The target is a eukaryotic ribosomal protein L23/L25 N-terminal domain-containing protein.

Target sequence: MKKIEDNDTLVFIVDRRANKQTIKAAVQDLYRVKVAKVNTLNCPRNVKKAYVKLPPDYDTIDVANRIGII

Starting nanobody, numbered sequentially along the chain: QVQLQESGGGLVQAGGSLRLSCAASGITIRDKIMAWYRQTPGKQRERIAIILPRGGADYVDSVKGRFTISRDDAKNTMYLQMNSLIPEDTAVYYCNLRPPLYIFGEEFWGRGTQVTVSS

Predicted starting complex, target first:
């Protein structure tokens, strides 16, 4: 699975019942980053992906490395 | 199977120090987010410190400057150094571990260790 998309977006796996607001709040709280936008995608086998766009002032690769997804 | 075992709790006088440990088995902590929570009777469990695999640590205001979270990936163990303890720090302390890829999903808890701070 790609974990970084479009140079500014982190990809997470989330609970299928989670909405965009709840995902945004959780990511900001857990990783201490600002979130610009959240999009979600329902995948097969009850998997939901969250595409979490960071503001342009972040180095997305650096953030992904610090939080341990790459 | 994953297990988290806390140790280092006990009774200490106000102003004293304790160091808590959380040893993980069945999973490596190297690329995991880890945290300390605490709970007093009748209250909700509170996250007081969090540490990222390669990032920094963060704390709630009530423990900032007094508590230090750390990790030793080679020993597969997380620590909480607790200095300048006050009676309000009395609680059961829990270790928490979660993979960073999953939000609201897979996460593991220890059984807890009692910390009691007497005045």
């Amino acid at each position: 699975m790609k974990k970084i998309e479009d140079n500014d977006t982190l990809v997470f796996i989330v609970d299928r019942r989670a909405n965009k607001q709840t995902i945004k709040a959780a990511v900001q709280d857990l990783y201490r980053v600002k979130v610009a936008k959240v999009n979600t995608l329902n995948c097969p086998r009850n998997v939901k992906k969250a595409y979490v766009k960071l503001p342009p002032d972040y180095d997305t690769i650096d953030v992904a490395n610090r939080i341990g997804i790459i | 199977q994953v297990q988290l075992q806390e140790s280092g709790g006990g009774l200490v006088q106000a102003g004293g120090s304790l160091r808590l440990s959380c040893a993980a088995s069945g999973i490596t902590i190297r690329d995991k987010i880890m945290a300390w929570y605490r709970q007093t009777p009748g209250k909700q469990r509170e996250r007081i410190a969090i540490i990222l695999p390669r990032g920094g640590a963060d704390y709630v205001d009530s423990v900032k400057g007094r508590f230090t979270i750390s990790r030793d990936d080679a020993k597969n163990t997380m620590y909480l150094q607790m200095n300048s303890l006050i009676p309000e720090d009395t609680a059961v302390y829990y270790c928490n571990l979660r993979p960073p890829l999953y939000i609201f999903g897979e996460e593991f808890w220890g059984r807890g260790t009692q910390v009691t701070v007497s005045s």

The structures here are computed rather than measured, so every effect on binding should be read as a prediction.

The first design changes the binder with R54L in CDR2 and Y102L in CDR3, and is predicted to bind far worse than the starting nanobody, which remains the incumbent. In the incumbent, R54 hydrogen-bonds to the backbone of target N65 and I70, lies against target R66 and shares a main-chain hydrogen bond with it, while Y102 rests on target I13. Leucine has no polar side-chain group to offer at either position. The variant has no reliable bound model, however, so the loss cannot be traced to a particular contact or to either change.

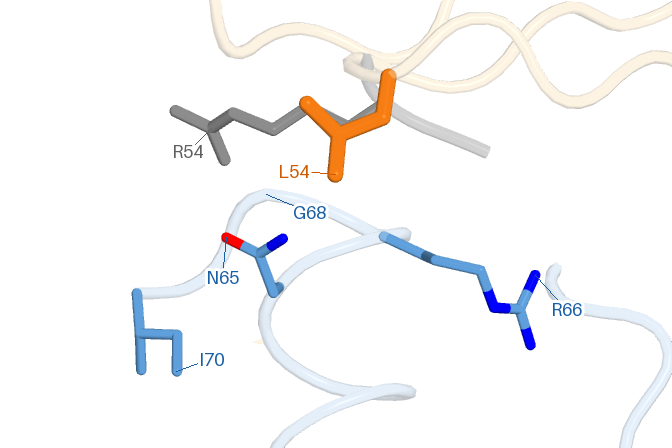
R54L, with the variant laid onto the earlier design's pose, near target N65, R66, G68 and I70; old side chains are gray, new ones orange and target residues blue. In every panel, a dashed line is a polar contact in that particular model; the text goes by what most predictions agree on, which may be fewer bonds.

L52T, a single change in CDR2, makes predicted binding much weaker and is dropped. Binder L52 sits against the aromatic ring of target Y31, and with threonine there the complex cannot be modeled with confidence. Threonine is shorter, more polar and branched close to the backbone, so it probably cannot cover the tyrosine as leucine does.

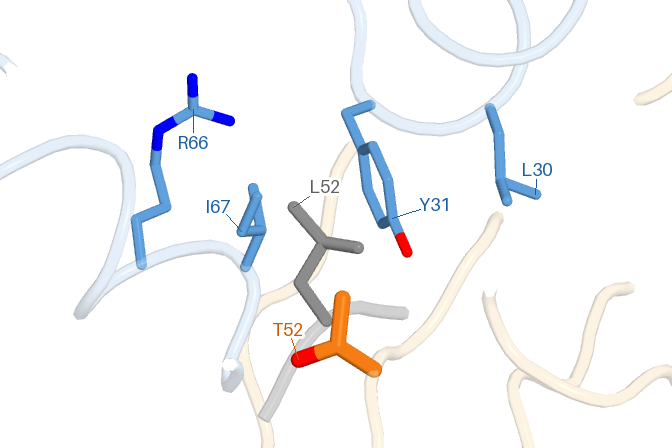
L52T shown with target L30, Y31, R66 and I67.

The next design combines P100F and F104L in CDR3 and is predicted to bind far worse than the incumbent. Binder P100 normally nestles against target I67, G68 and I69, with its backbone hydrogen-bonded to target Y31. Binder F104 covers a separate, largely nonpolar patch made of target A18, T22, I23 and A26. The variant finds no dependable placement. A large ring replaces a compact one at 100 while the side chain at 104 shrinks, and this design alone cannot separate the two effects.

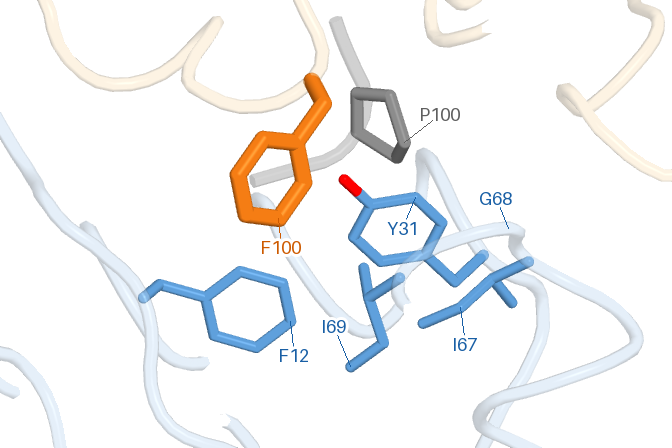
P100F shown with target F12, Y31, I67, G68 and I69.

With Y102R and F104T in CDR3, predicted binding is weaker, and the incumbent stays. Binder R102 still touches target I13, as the tyrosine did. T104 makes a hydrogen bond to the backbone of target D15 but gives up the patch that phenylalanine covered. Nearby, binder P100 loses touch with target I67 and G68, and binder L101 no longer leans on target I13. A plausible reading is that the new polar contact does not repay the lost nonpolar burial, though either change could have loosened the loop.

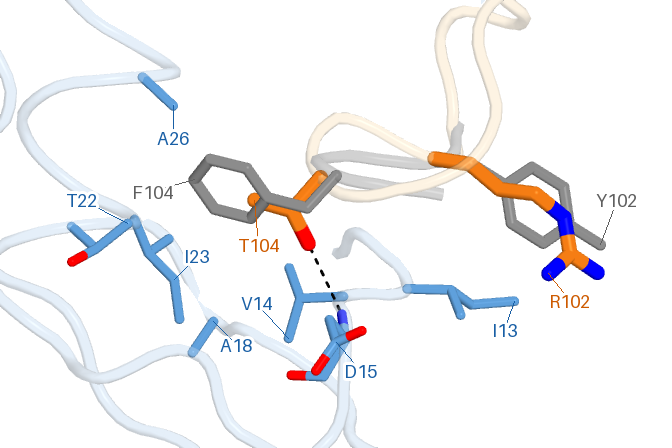
F104T and Y102R shown with target I13, V14, D15, A18, T22, I23 and A26.

D58I in CDR2 together with P100I in CDR3 is predicted to be very harmful, and neither is kept. Binder D58 forms a salt bridge with target R32, which an uncharged isoleucine cannot reproduce. At 100, isoleucine removes the proline's backbone constraint and brings a branched side chain up to target I67, G68 and I69. Either could be costly, and without a trustworthy model of the complex their shares are unknown.

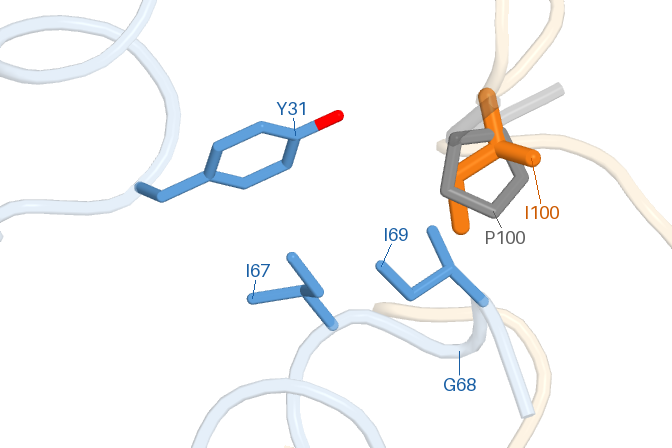
P100I shown with target Y31, I67, G68 and I69.

A design carrying P53Q and R54D, neighbors in CDR2, is predicted to bind worse and is set aside. Binder P53 touches target I67 and G68, whereas Q53 keeps only G68. D54 still lies against target R66, but the hydrogen bonds made by R54 are gone, and no salt bridge appears despite the opposite charges. Binder F104 picks up a contact with target D15. The looser hold on the target's C-terminal segment may explain the result, but it cannot be assigned to one change.

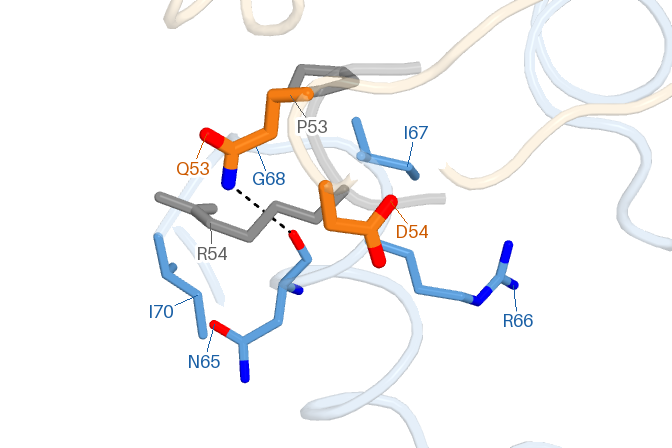
P53Q and R54D shown with target N65, R66, I67, G68 and I70.

F104L on its own is predicted to be harmless, leaving binding about level with the incumbent, which is retained. Binder L104 keeps the contacts with target T22, I23 and A26 and loses only A18. This helical surface therefore seems content with a medium-sized hydrophobic side chain, aromatic or not. The result also points to P100F as the likely cause of the large loss when those two changes were paired.

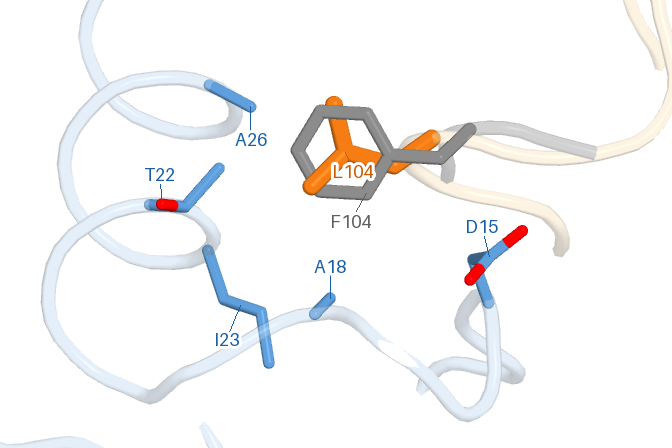
F104L shown with target D15, A18, T22, I23 and A26.

Predicted binding is far weaker with L52G in CDR2, so the incumbent stands. Glycine removes the side chain that meets target Y31, and no credible bound arrangement emerges. It also makes the loop more flexible, but threonine caused a similar loss without that freedom. The simplest inference covering both is that binder position 52 needs leucine's nonpolar reach.

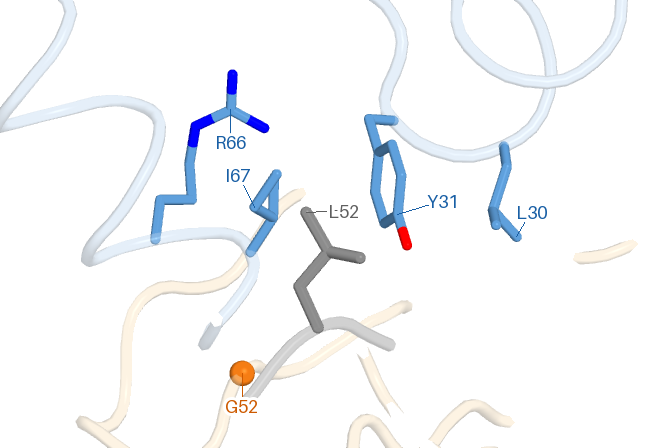
L52G shown with target L30, Y31, R66 and I67.

The CDR2 pair I50F and R54Q is predicted to be harmful and is not carried forward. Binder I50 rests on target L30, while the larger F50 contacts target R32 instead, giving up a match between two aliphatic side chains. Q54 hydrogen-bonds to target N65 and touches N65 and R66, but lacks the arginine's bonds to the target backbone. Contacts shift at both sites, so either could be responsible.

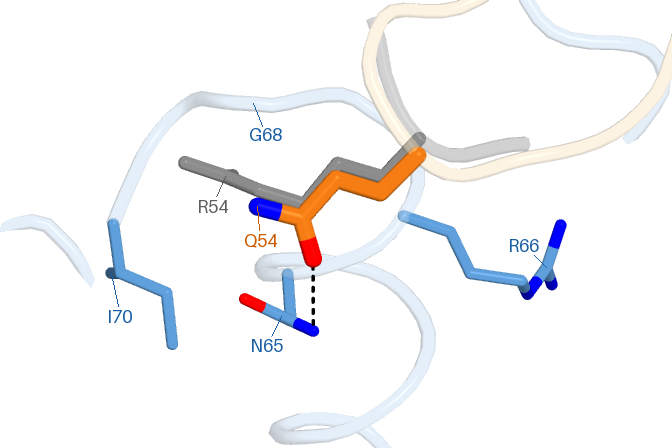
R54Q shown with target N65, R66, G68 and I70.

G55T in CDR2 with F104L in CDR3 leaves predicted binding essentially unchanged, and the incumbent is kept. Binder G55 shares a main-chain hydrogen bond with target R66, which T55 exchanges for simple contact with the same residue. L104 again covers target T22, I23 and A26, and binder P100 slips away from target I67. Since F104L alone was also neutral, position 55 appears to tolerate a small side chain.

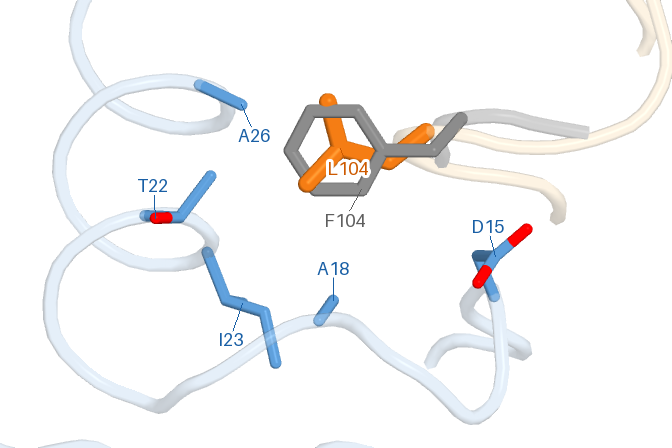
F104L shown with target D15, A18, T22, I23 and A26.

With L101Q in CDR3, the nanobody is predicted to bind better, and this design becomes the incumbent. Binder L101 lay against target M1, K3 and I13. Q101 sheds those contacts but preserves the main-chain hydrogen bond to I13, on a strand of the target that binder I103 also pairs with. The contacts alone do not explain the gain. One possibility is that this spot, beside a lysine and the target's N-terminus, is exposed enough to suit a polar amide better than a leucine.

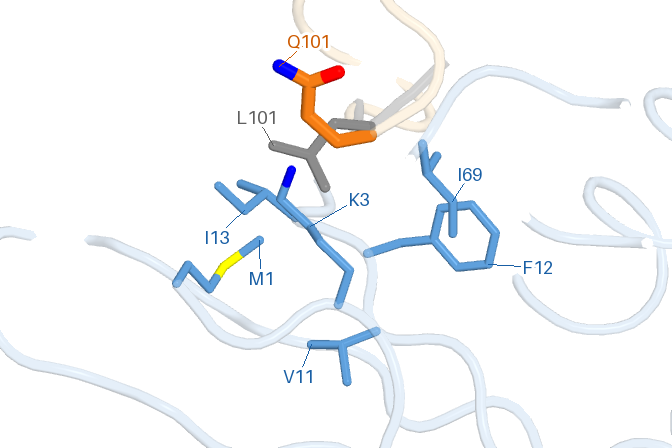
L101Q shown with target M1, K3, V11, F12, I13 and I69.

Adding I33V in CDR1 and F104L in CDR3 makes predicted binding stronger, and both join L101Q in a new incumbent. Binder V33 touches target Y31 just as isoleucine did. L104 holds target T22, I23 and A26, lets go of A18, and now forms a main-chain hydrogen bond with target D15, extending the backbone pairing along CDR3. Elsewhere, binder framework residue R47 gains contact with target L30, binder R54 and G55 lose their main-chain bonds to target R66, and binder I103 parts from target V14.

The two smaller side chains may let the nanobody settle a little differently. F104L was neutral before L101Q, and I33V is untested alone, so neither can take the credit.

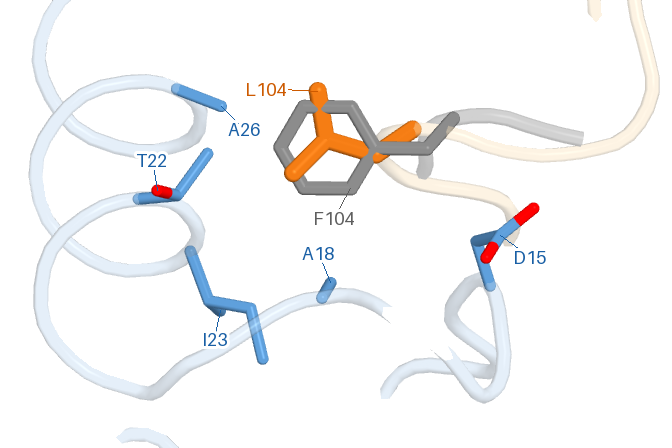
F104L shown with target D15, A18, T22, I23 and A26.

R54G in CDR2 is predicted to bind about as well as this incumbent and does not replace it. Binder R54 hydrogen-bonds to target N65 and to the backbone of N65 and I70. Glycine gives all of that up but restores the main-chain bond to target R66. The arginine thus looks dispensable here, perhaps because backbone bonding compensates. That is reason for caution in blaming the earlier losses with leucine, aspartate and glutamine on the missing arginine, since each came with a second change.

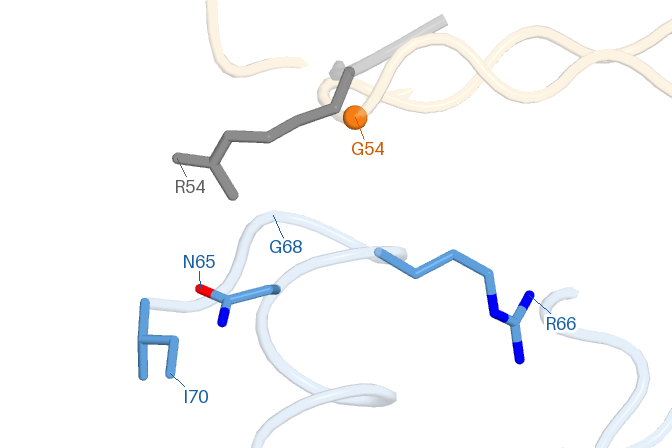
R54G shown with target N65, R66, G68 and I70.

P100G in CDR3 is predicted to be severely harmful and is rejected. Binder G100 retains the backbone hydrogen bond to target Y31 but loses the proline's contacts with target G68 and I69, so that bond is evidently not enough. This single change isolates the position, and it agrees with the paired designs that put larger residues there. Proline probably supplies both a close fit and a fixed bend in the loop.

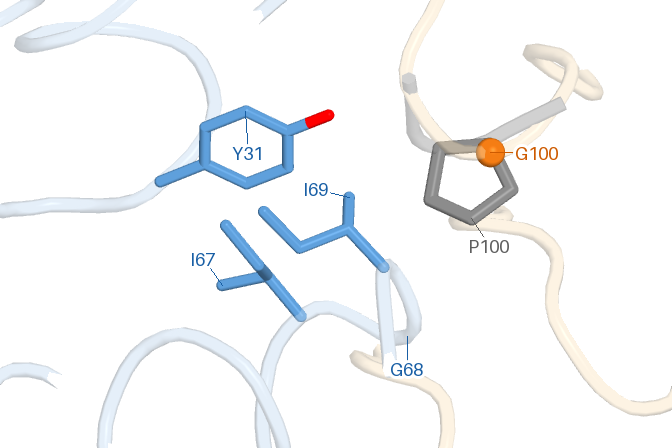
P100G shown with target Y31, I67, G68 and I69.

D31N in CDR1 and G56S in CDR2 are together predicted to be harmless, with no gain to displace the incumbent. Binder position 31 makes no lasting contact with the target as either aspartate or asparagine. Binder G56 has none either, and S56 only grazes target R66. Both appear to lie at the margin of the interface, where modest changes have little to act on.

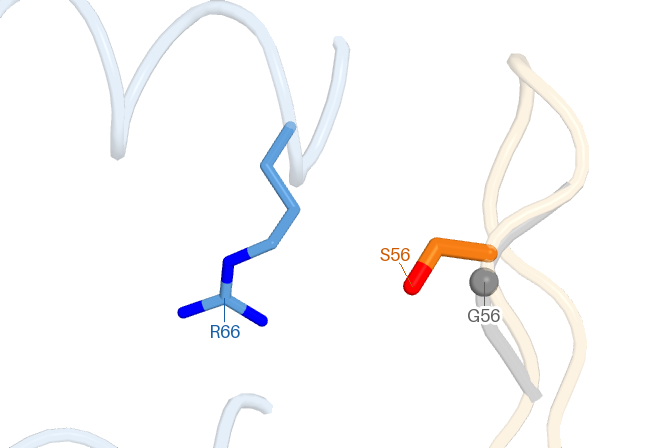
G56S shown with target R66.

When V33F in CDR1 is paired with P100L in CDR3, predicted binding is much weaker, and the incumbent holds. Binder V33 and P100 both meet target Y31, one through nonpolar contact and the other through a backbone hydrogen bond, and P100 also fits against target G68 and I69. The variant gives no convincing complex. Enlarging both residues could crowd the tyrosine, although the glycine result suggests that losing the proline might be sufficient.

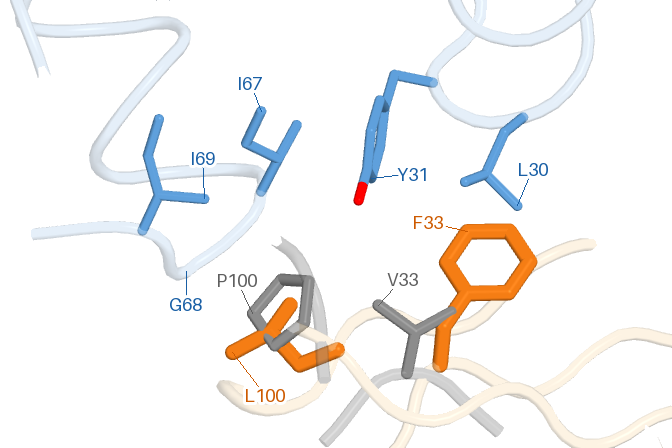
P100L and V33F shown with target L30, Y31, I67, G68 and I69.

The combination of V33M in CDR1 and L104K in CDR3 is predicted to bind far worse than the incumbent and is discarded. Methionine is longer than the valine that fits against target Y31. Lysine brings a charge to where binder L104 covers target T22, I23 and A26 and bonds to the backbone of D15. Crowding and a poorly solvated charge are both plausible causes, but the binding mode is too uncertain to choose between them.

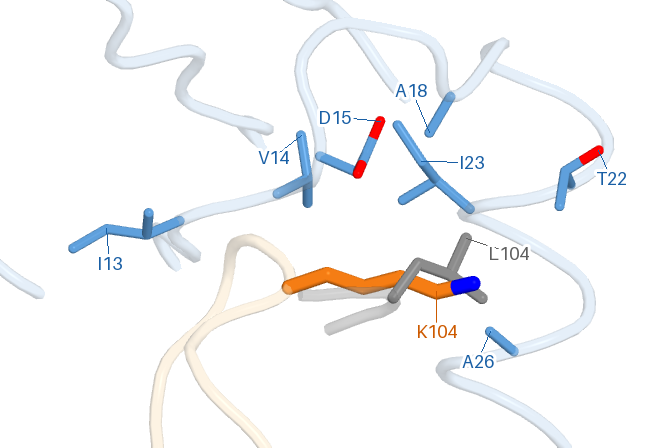
L104K, with the variant laid onto the earlier design's pose, near target I13, V14, D15, A18, T22, I23 and A26.

The best design overall carries I33V, L101Q and F104L. It is predicted to bind far better than the starting nanobody, and its interface is modeled with confidence.

Final sequence: QVQLQESGGGLVQAGGSLRLSCAASGITIRDKVMAWYRQTPGKQRERIAIILPRGGADYVDSVKGRFTISRDDAKNTMYLQMNSLIPEDTAVYYCNLRPPQYILGEEFWGRGTQVTVSS

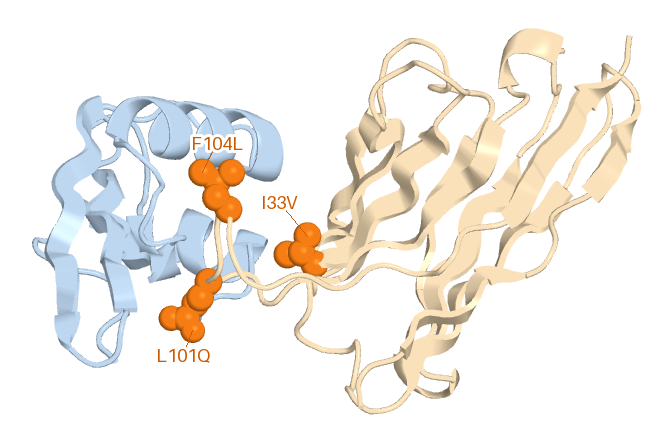
The whole final complex, with the target pale blue, the binder pale orange and the side chains that differ from the start as orange spheres.

The predictions favor a binder that surrounds target Y31 with closely fitting nonpolar residues. The clearest requirements are leucine at binder position 52, which in the final model meets target Y31, R66 and I67, and proline at 100, against target G68 and I69. Valine or isoleucine suits 33. In CDR3, the models favor backbone pairing with target I13 and D15, polar glutamine over leucine at 101, and leucine or phenylalanine at 104 to cover target T22, I23 and A26. Binder I103, never varied, adds nonpolar contact with target F12, V27 and Y31.

Around this core, the best model has binder I50 on target L30 and salt bridges from binder R47 to target D29 and from binder D58 to target R32, though none is tested in isolation. Binder positions 31, 54, 55 and 56 tolerate at least some changes. The predictions argue most firmly against shortening L52 or replacing P100, and, on the weaker evidence of paired changes, against larger side chains at 33 or 50 and polar or charged ones at 104.